Researcher: An exposed strand edge offers backbone hydrogen bonds, but a partner must also suit the greasy, aromatic and positively charged side chains around it. That is the problem at this site on TolB, a protein from Cyanophyceae.

The target sequence is: MVYSPDGRYLASGSGDKTIKIWEVATGKQLRTLTGHSNWVRSVVYSPDGRYLASGSGDKTIKIWEVATGKQLRTLTGHSNWVRSVAYSPDGRYLASGSGDKTIKIWEVATGKQLHTLTGHSNWVTSVAYSPDGRYLASGSDDNTSKIWRVGR

The starting minibinder, 65 residues long, is: MPRIRPIEFENRRISPDAFRIAFRRVADPNGPPLLTIILPRSPPPTNRELYALFEEGAAEIARRQ

Modelled complex:
Amino acid sequence: MVYSPDGRYLASGSGDKTIKIWEVATGKQLRTLTGHSNWVRSVVYSPDGRYLASGSGDKTIKIWEVATGKQLRTLTGHSNWVRSVAYSPDGRYLASGSGDKTIKIWEVATGKQLHTLTGHSNWVTSVAYSPDGRYLASGSDDNTSKIWRVGR
Amino acid sequence: MPRIRPIEFENRRISPDAFRIAFRRVADPNGPPLLTIILPRSPPPTNRELYALFEEGAAEIARRQ
Repeated sequence: MVYSPDGRYLASGSGDKTIKIWEVATGKQLRTLTGHSNWVRSVVYSPDGRYLASGSGDKTIKIWEVATGKQLRTLTGHSNWVRSVAYSPDGRYLASGSGDKTIKIWEVATGKQLHTLTGHSNWVTSVAYSPDGRYLASGSDDNTSKIWRVGR
Repeated sequence: MPRIRPIEFENRRISPDAFRIAFRRVADPNGPPLLTIILPRSPPPTNRELYALFEEGAAEIARRQ
């Protein structure tokens, strides 16, 4: 579950394969996003709040337009569940961690897979960019965390 | 412009009161560490602390070459 950048909305992924968007002030559900064919394990807002990215047990990442609920892209390449997704602070890149033991970095505008980071020996369960975008932190069921320098 | 530096760092708890930081080449993740640091502490380091350690360790590795 994640807050929108302005704090007015929450997004949650579910075992029912949907993403729900909620208004914080009222507790009211505003949208249900459908398209994933397995559990949605991670959702994140773009820094400007206009988009959501979602990672799923269907091995894909989807990018959604928040205002319309429209699915804009499906990012394929992982060979197991996508457990965690994160936007870079400028919104241009997305990182994903997967049960395939890898991290992938994607260009948001094109959907292009730019890098695959290997080294973890089990599921990659979390990824996060540093606030300045220079680092990626990853956590894994291999009982380690790793730091990768991904920017200048 | 995601440029991946050739060094990555691994943080592992090794006891209730210590963590081990190991720096490795990204191209050789199963190889021997280039540098190892022991942190004698109980709470996990924060990500901010880990970023600072990354830069200090990378600088130390560069000095040894």

Modeller: The binder lays a strand along that edge, with its N-terminal loop and a helix touching the surface nearby. The structures and the changes in binding are all computed, not measured. Each round makes replacements in the binder and is compared with the baseline, the best design so far.

Researcher: What happens with N11F in the strand and L50M in the helix?

Modeller: Predicted binding is essentially unchanged, so the baseline stays. F11 keeps the backbone hydrogen bond to target S145 and trades asparagine's side-chain hydrogen bond for packing. M50 rests against target I147 as leucine does, a swap of one greasy side chain for another.

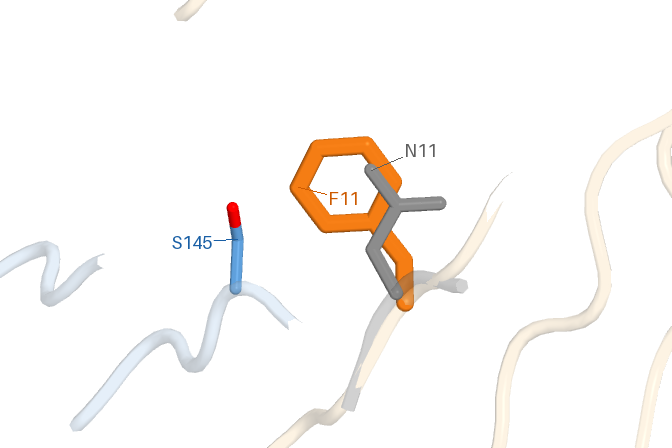
N11F beside target S145, with the old side chain gray, the new one orange and target residues blue. Throughout, dashed lines are the polar contacts of just the one model drawn; the text follows the consensus of the predictions, so the two can differ.

Researcher: And P2S with I4R, in the N-terminal loop?

Modeller: Computed binding goes down. In the baseline, P2 lies against target Y93 and L114, and I4 against target H115, L117 and V150. The variant has no reliable placement. Polar side chains may suit this largely hydrophobic patch poorly, though the two effects cannot be separated.

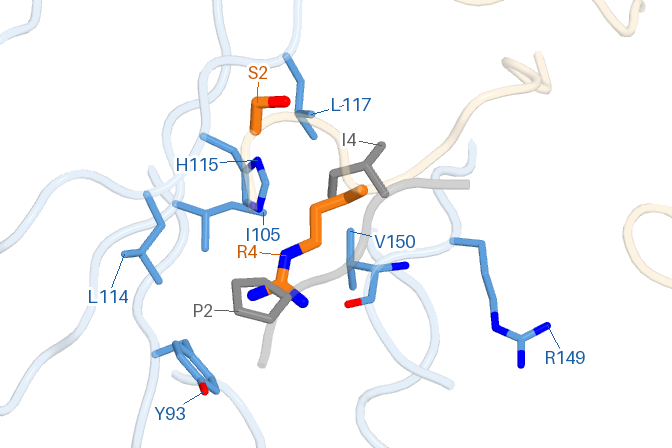
P2S and I4R overlaid on the baseline pose, near target Y93, L114, H115, L117 and V150.

Researcher: What about P2R alone?

Modeller: It is disfavored by the calculation, and its bound position is uncertain. Proline restrains the backbone and offers a compact ring to target Y93 and L114. A flexible, charged arginine probably supplies neither advantage.

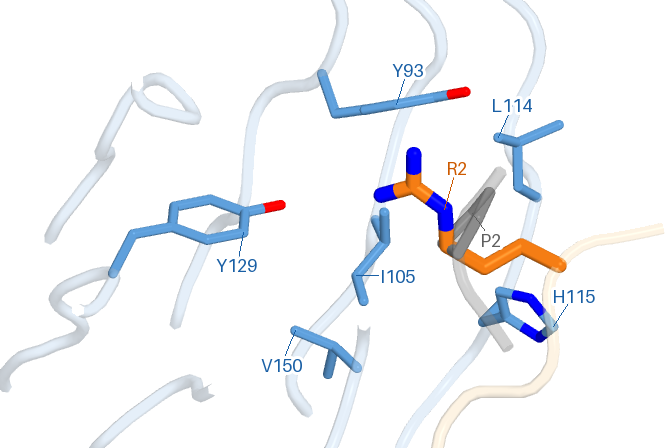
P2R overlaid on the baseline pose, near target Y93, L114 and H115.

Researcher: And P2W?

Modeller: This too is expected to be a weaker binder, with no dependable pose to inspect. Tryptophan has ample nonpolar surface, so I infer that proline's shape or stiffness matters beside target Y93 and L114.

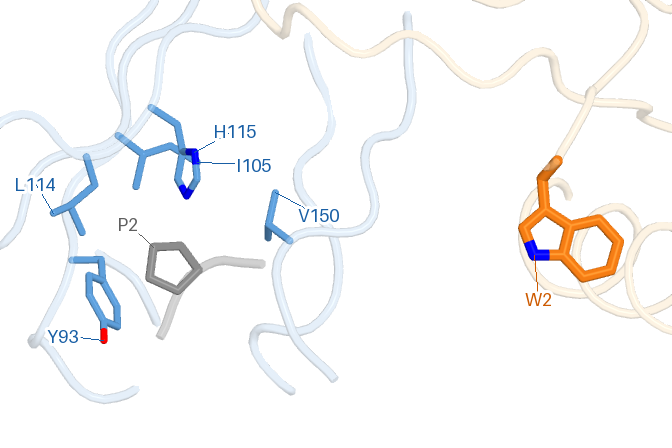
P2W overlaid on the baseline pose, with target Y93, L114 and H115.

Researcher: What does R3F do, one position along?

Modeller: Computed binding goes up, and R3F enters the baseline. Arginine makes only a backbone hydrogen bond with target V150. Phenylalanine keeps it, adds one with target G151, and packs against G151 and R152. The added contact plausibly helps, as may removing a positive charge near a target arginine.

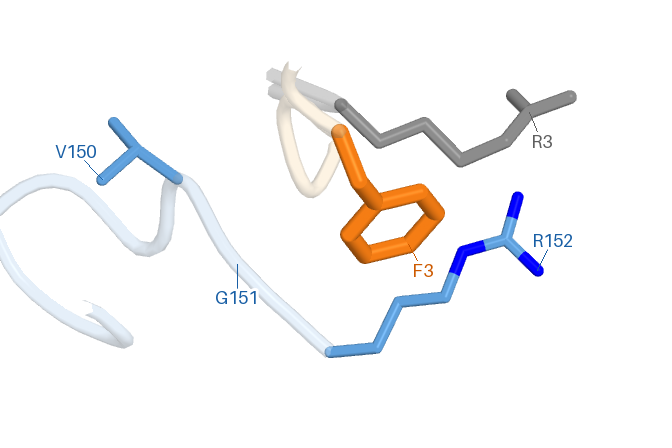
R3F beside target V150, G151 and R152.

Researcher: How do F3M, I4Q and E8Y fare together?

Modeller: Predicted binding is greatly reduced. The variant cannot be placed with confidence. It gives up the F3 ring, the hydrophobic I4 beside target L117 and V150, and the strand's E8 charge that pairs with target K146. Any of these could contribute.

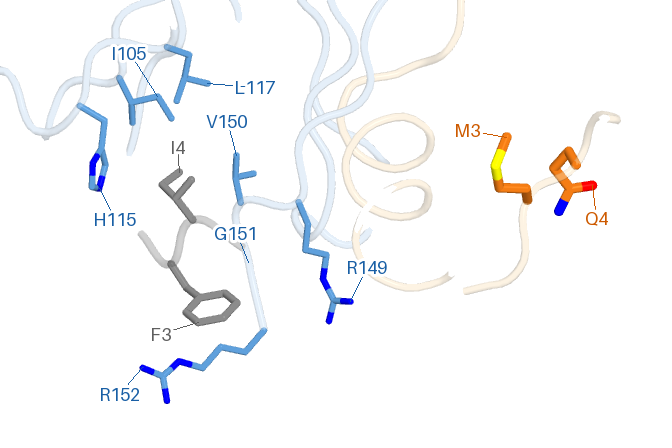
F3M and I4Q overlaid on the baseline pose, near target H115, L117, V150 and R152.

Researcher: What about P2L with N11H?

Modeller: The pair is strongly disfavored by the calculation, and no clear pose emerges. Leucine removes the proline ring from target Y93, L114 and H115, while histidine replaces a side chain bonded to target S145. This fits a preference for proline, but N11H may share the cost.

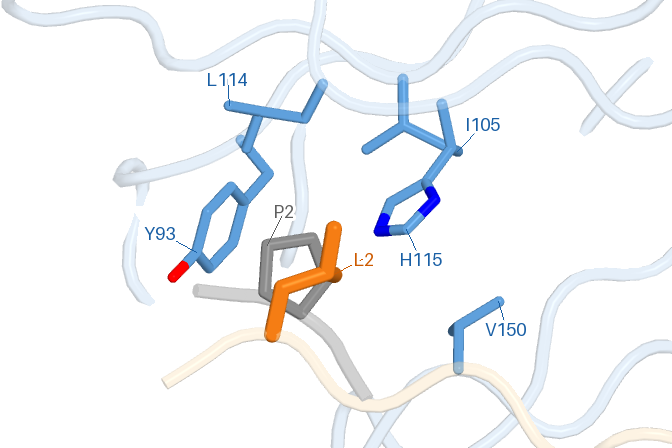
P2L beside target Y93, L114 and H115.

Researcher: And F9L and N11A in the strand, with F54Y in the helix?

Modeller: Predicted binding is greatly improved, and all three are carried forward. L9 retains backbone pairing and packing with target I147. A11 keeps the backbone bond to target S145 but loses the side-chain one. Y54, despite its added hydroxyl, touches the same target residues, Y135, I147 and R149.

Elsewhere, binder E10 gains packing against target K146, binder R12 bonds to the backbone of target D142, and binder F3 loses packing against target G151. Smaller side chains may let the strand settle better, but no single replacement can take the credit.

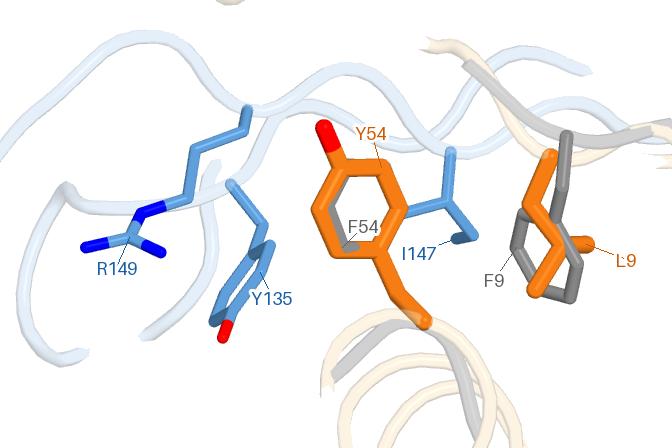
F54Y and F9L with target Y135, I147 and R149.

Researcher: What comes of the charge reversals R5E and E10R?

Modeller: Computed binding goes down. E5, in the loop, keeps its contacts with target R149 and removes a close approach of like charges. However, R10 forfeits the strand's salt bridge to target K146, and binder F3 loses its backbone bond to target V150. Putting arginine beside lysine may outweigh any relief at position 5.

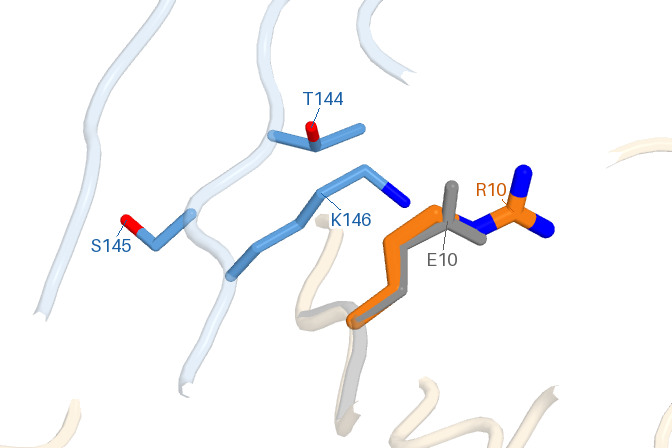
E10R beside target T144, S145 and K146.

Researcher: How about M1F, R12K and E55I?

Modeller: That variant is expected to be a much weaker binder, and its pose is unresolved. In the baseline, M1 has a backbone hydrogen bond to target Y93, R12 bonds to target D142, and the helix's E55 engages target Y135 and R149. Isoleucine cannot make glutamate's polar contacts, which is one possible cause.

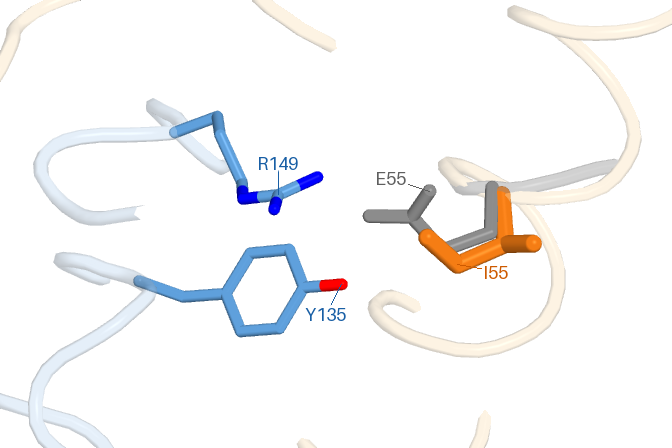
E55I overlaid on the baseline pose, near target Y135 and R149.

Researcher: And A11K with E55F?

Modeller: Computed binding goes down sharply, with no trustworthy placement. Lysine brings length and charge beside target S145, and phenylalanine removes the carboxylate facing target Y135 and R149. This round cannot tell those effects apart.

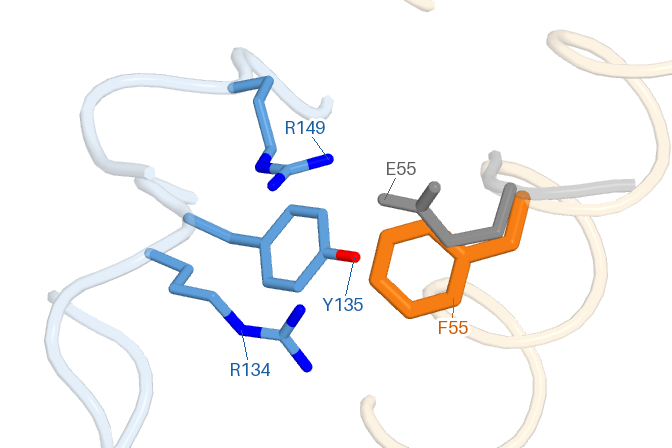
E55F overlaid on the baseline pose, near target R134, Y135 and R149.

Researcher: What do E8W and E10D do to the strand?

Modeller: They greatly reduce predicted binding. W8 still packs against target K146 and W148 and reaches G119, but loses the salt bridge, while binder P29 loses its own contact with target G119. The shorter D10 keeps its salt bridge to target K146 but no longer touches T144. Crowding by tryptophan or aspartate's short reach could be responsible.

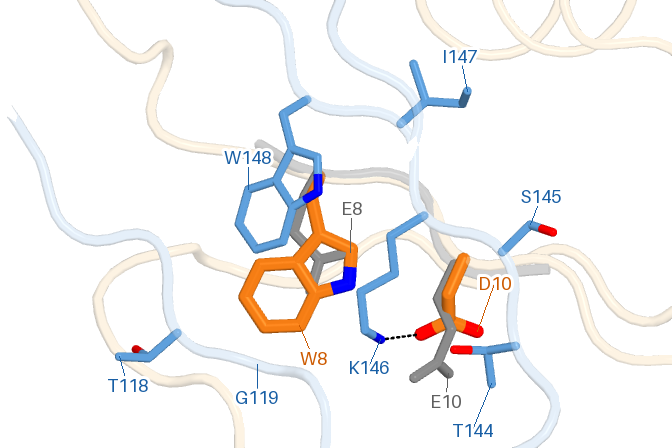
E8W and E10D with target G119, T144, K146 and W148.

Researcher: What about R5S, A11N and P43R?

Modeller: The calculation strongly disfavors them and yields no firm pose. The baseline's R5 and A11 pair with target R149 and S145 through backbone atoms, which the replacements retain, and its P43 sits in a loop without steady target contact. The contacts do not explain the loss.

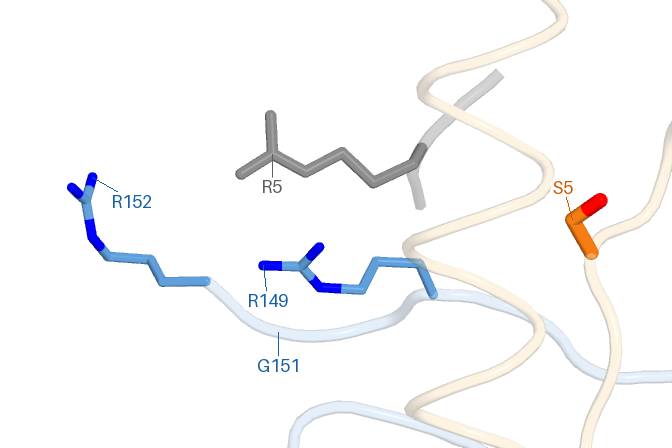
R5S overlaid on the baseline pose, near target R149, G151 and R152.

Researcher: And E8Q with L9V?

Modeller: Predicted binding is about the same, and neither is kept. Q8 exchanges the salt bridge to target K146 for a hydrogen bond, suggesting that charge is dispensable here. V9 keeps its backbone pairing, but both it and binder Y54 lose packing against target I147, at no evident net cost.

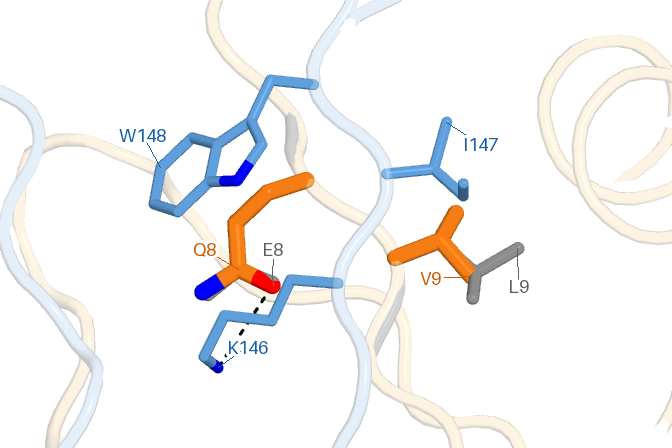
E8Q and L9V beside target K146, I147 and W148.

Researcher: What does E55F do alone?

Modeller: Computed binding goes down steeply. Glutamate packs against target Y135, hydrogen-bonds to it and forms a salt bridge with target R149, whereas phenylalanine only grazes Y135. This spot appears to need a polar partner, and E55F could by itself account for the loss seen alongside A11K.

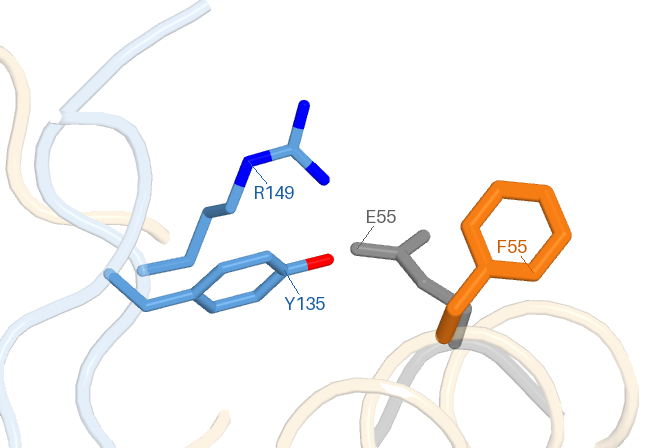
E55F beside target Y135 and R149.

Researcher: How do R5S and E8F fare?

Modeller: The variant is expected to be a stronger binder and becomes the baseline. S5 keeps the backbone bond and packing with target R149 without the like charge. F8 gives up the salt bridge but lies against target K146 and W148. Binder P2, F3 and P29 gain packing, although F3 loses a backbone bond and E10 some packing. Less repulsion and aromatic contact are both plausible causes. The earlier loss involving R5S therefore probably depends on A11N or P43R.

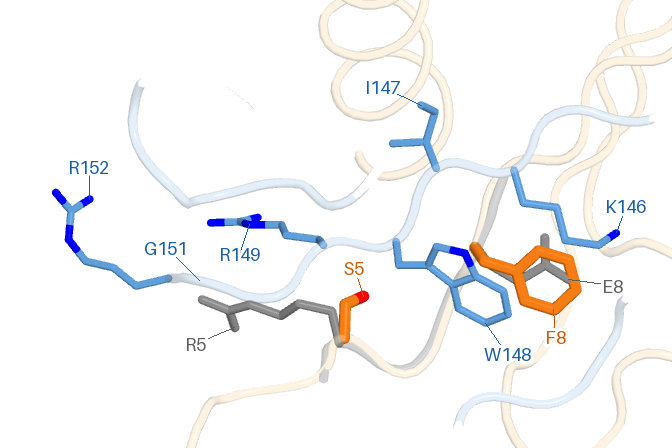
E8F and R5S with target K146, W148 and R149.

Researcher: What about F3H?

Modeller: Computed binding holds about level, so F3 stays. Phenylalanine packs against target V150, G151 and R152, while histidine only brushes R149, V150 and G151. The contacts do not explain why this is tolerated.

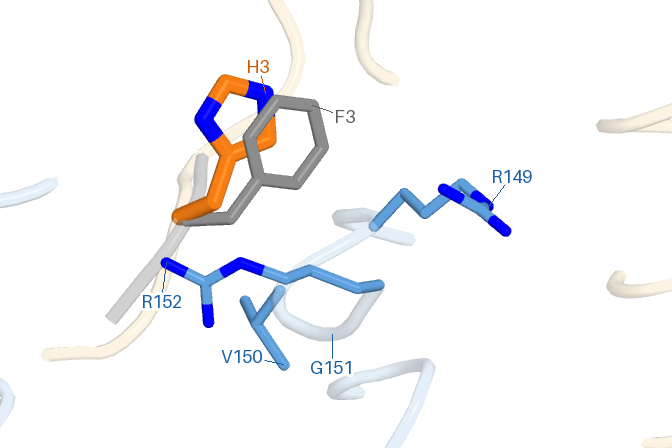
F3H beside target R149, V150, G151 and R152.

Researcher: And R48A, in the helix?

Modeller: Predicted binding is effectively unchanged, and the baseline stands. Neither side chain makes steady contact with the target, which probably explains the indifference.

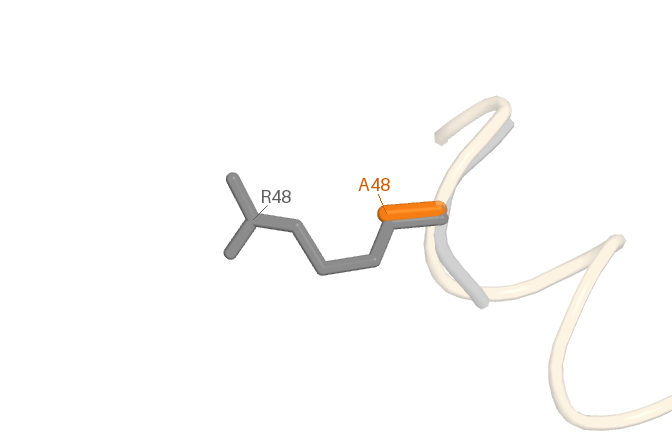
R48A, with no target residue close enough to be drawn.

Researcher: What happens with A11S and Y51I?

Modeller: The calculation has no clear preference, so neither is adopted. S11 keeps the backbone bond to target S145. In the helix, I51 still packs against target Y135 and I147 but loses S130. Binder E55 also loses its salt bridge to target R149, hinting that its contact with Y135 may be the more important one.

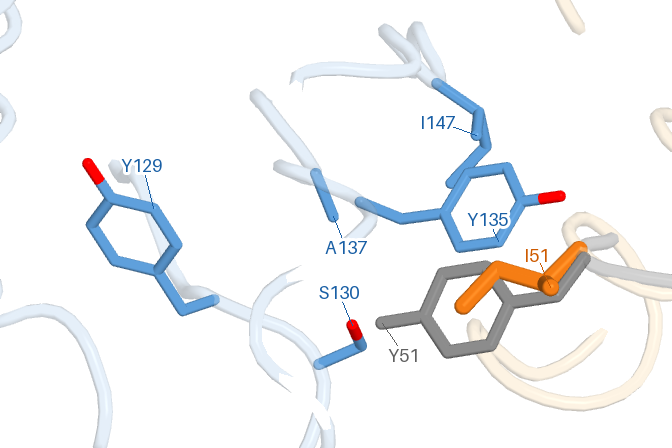
Y51I with target S130, Y135 and I147.

Researcher: Which design is best overall?

Modeller: The one carrying R3F, R5S, E8F, F9L, N11A and F54Y. Its predicted binding is greatly improved over the start, and its interface is modelled with confidence.

Its sequence is: MPFISPIFLEARRISPDAFRIAFRRVADPNGPPLLTIILPRSPPPTNRELYALYEEGAAEIARRQ

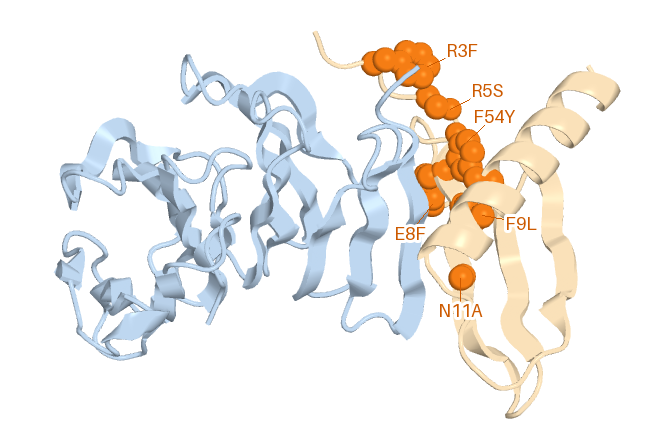
The whole final complex, with the target pale blue, the binder pale orange and side chains that differ from the start as orange spheres.

Researcher: So what does this target want from a binder?

Modeller: The predictions favor backbone pairing from binder positions 5, 9 and 11 to target R149, I147 and S145. Along that stretch they favor a small neutral residue at 5, phenylalanine at 8 against target W148, an aliphatic residue at 9 and a small one at 11. Glutamate at 10 pairs with target K146, and arginine at 12 reaches target D142. These preferences all come from combined replacements.

In the binder's loop, they favor proline at 2, a ring at 3 and, less certainly, a hydrophobic residue at 4. In its helix, they favor nonpolar or aromatic side chains at 50, 51 and 54 around target I147 and Y135, with glutamate at 55 bonding to that tyrosine.

The clearest things to avoid are replacing binder P2 and putting a hydrophobic residue at 55. Positive charge facing target K146, R149 or R152 also looks unhelpful for predicted binding, though that evidence is less direct.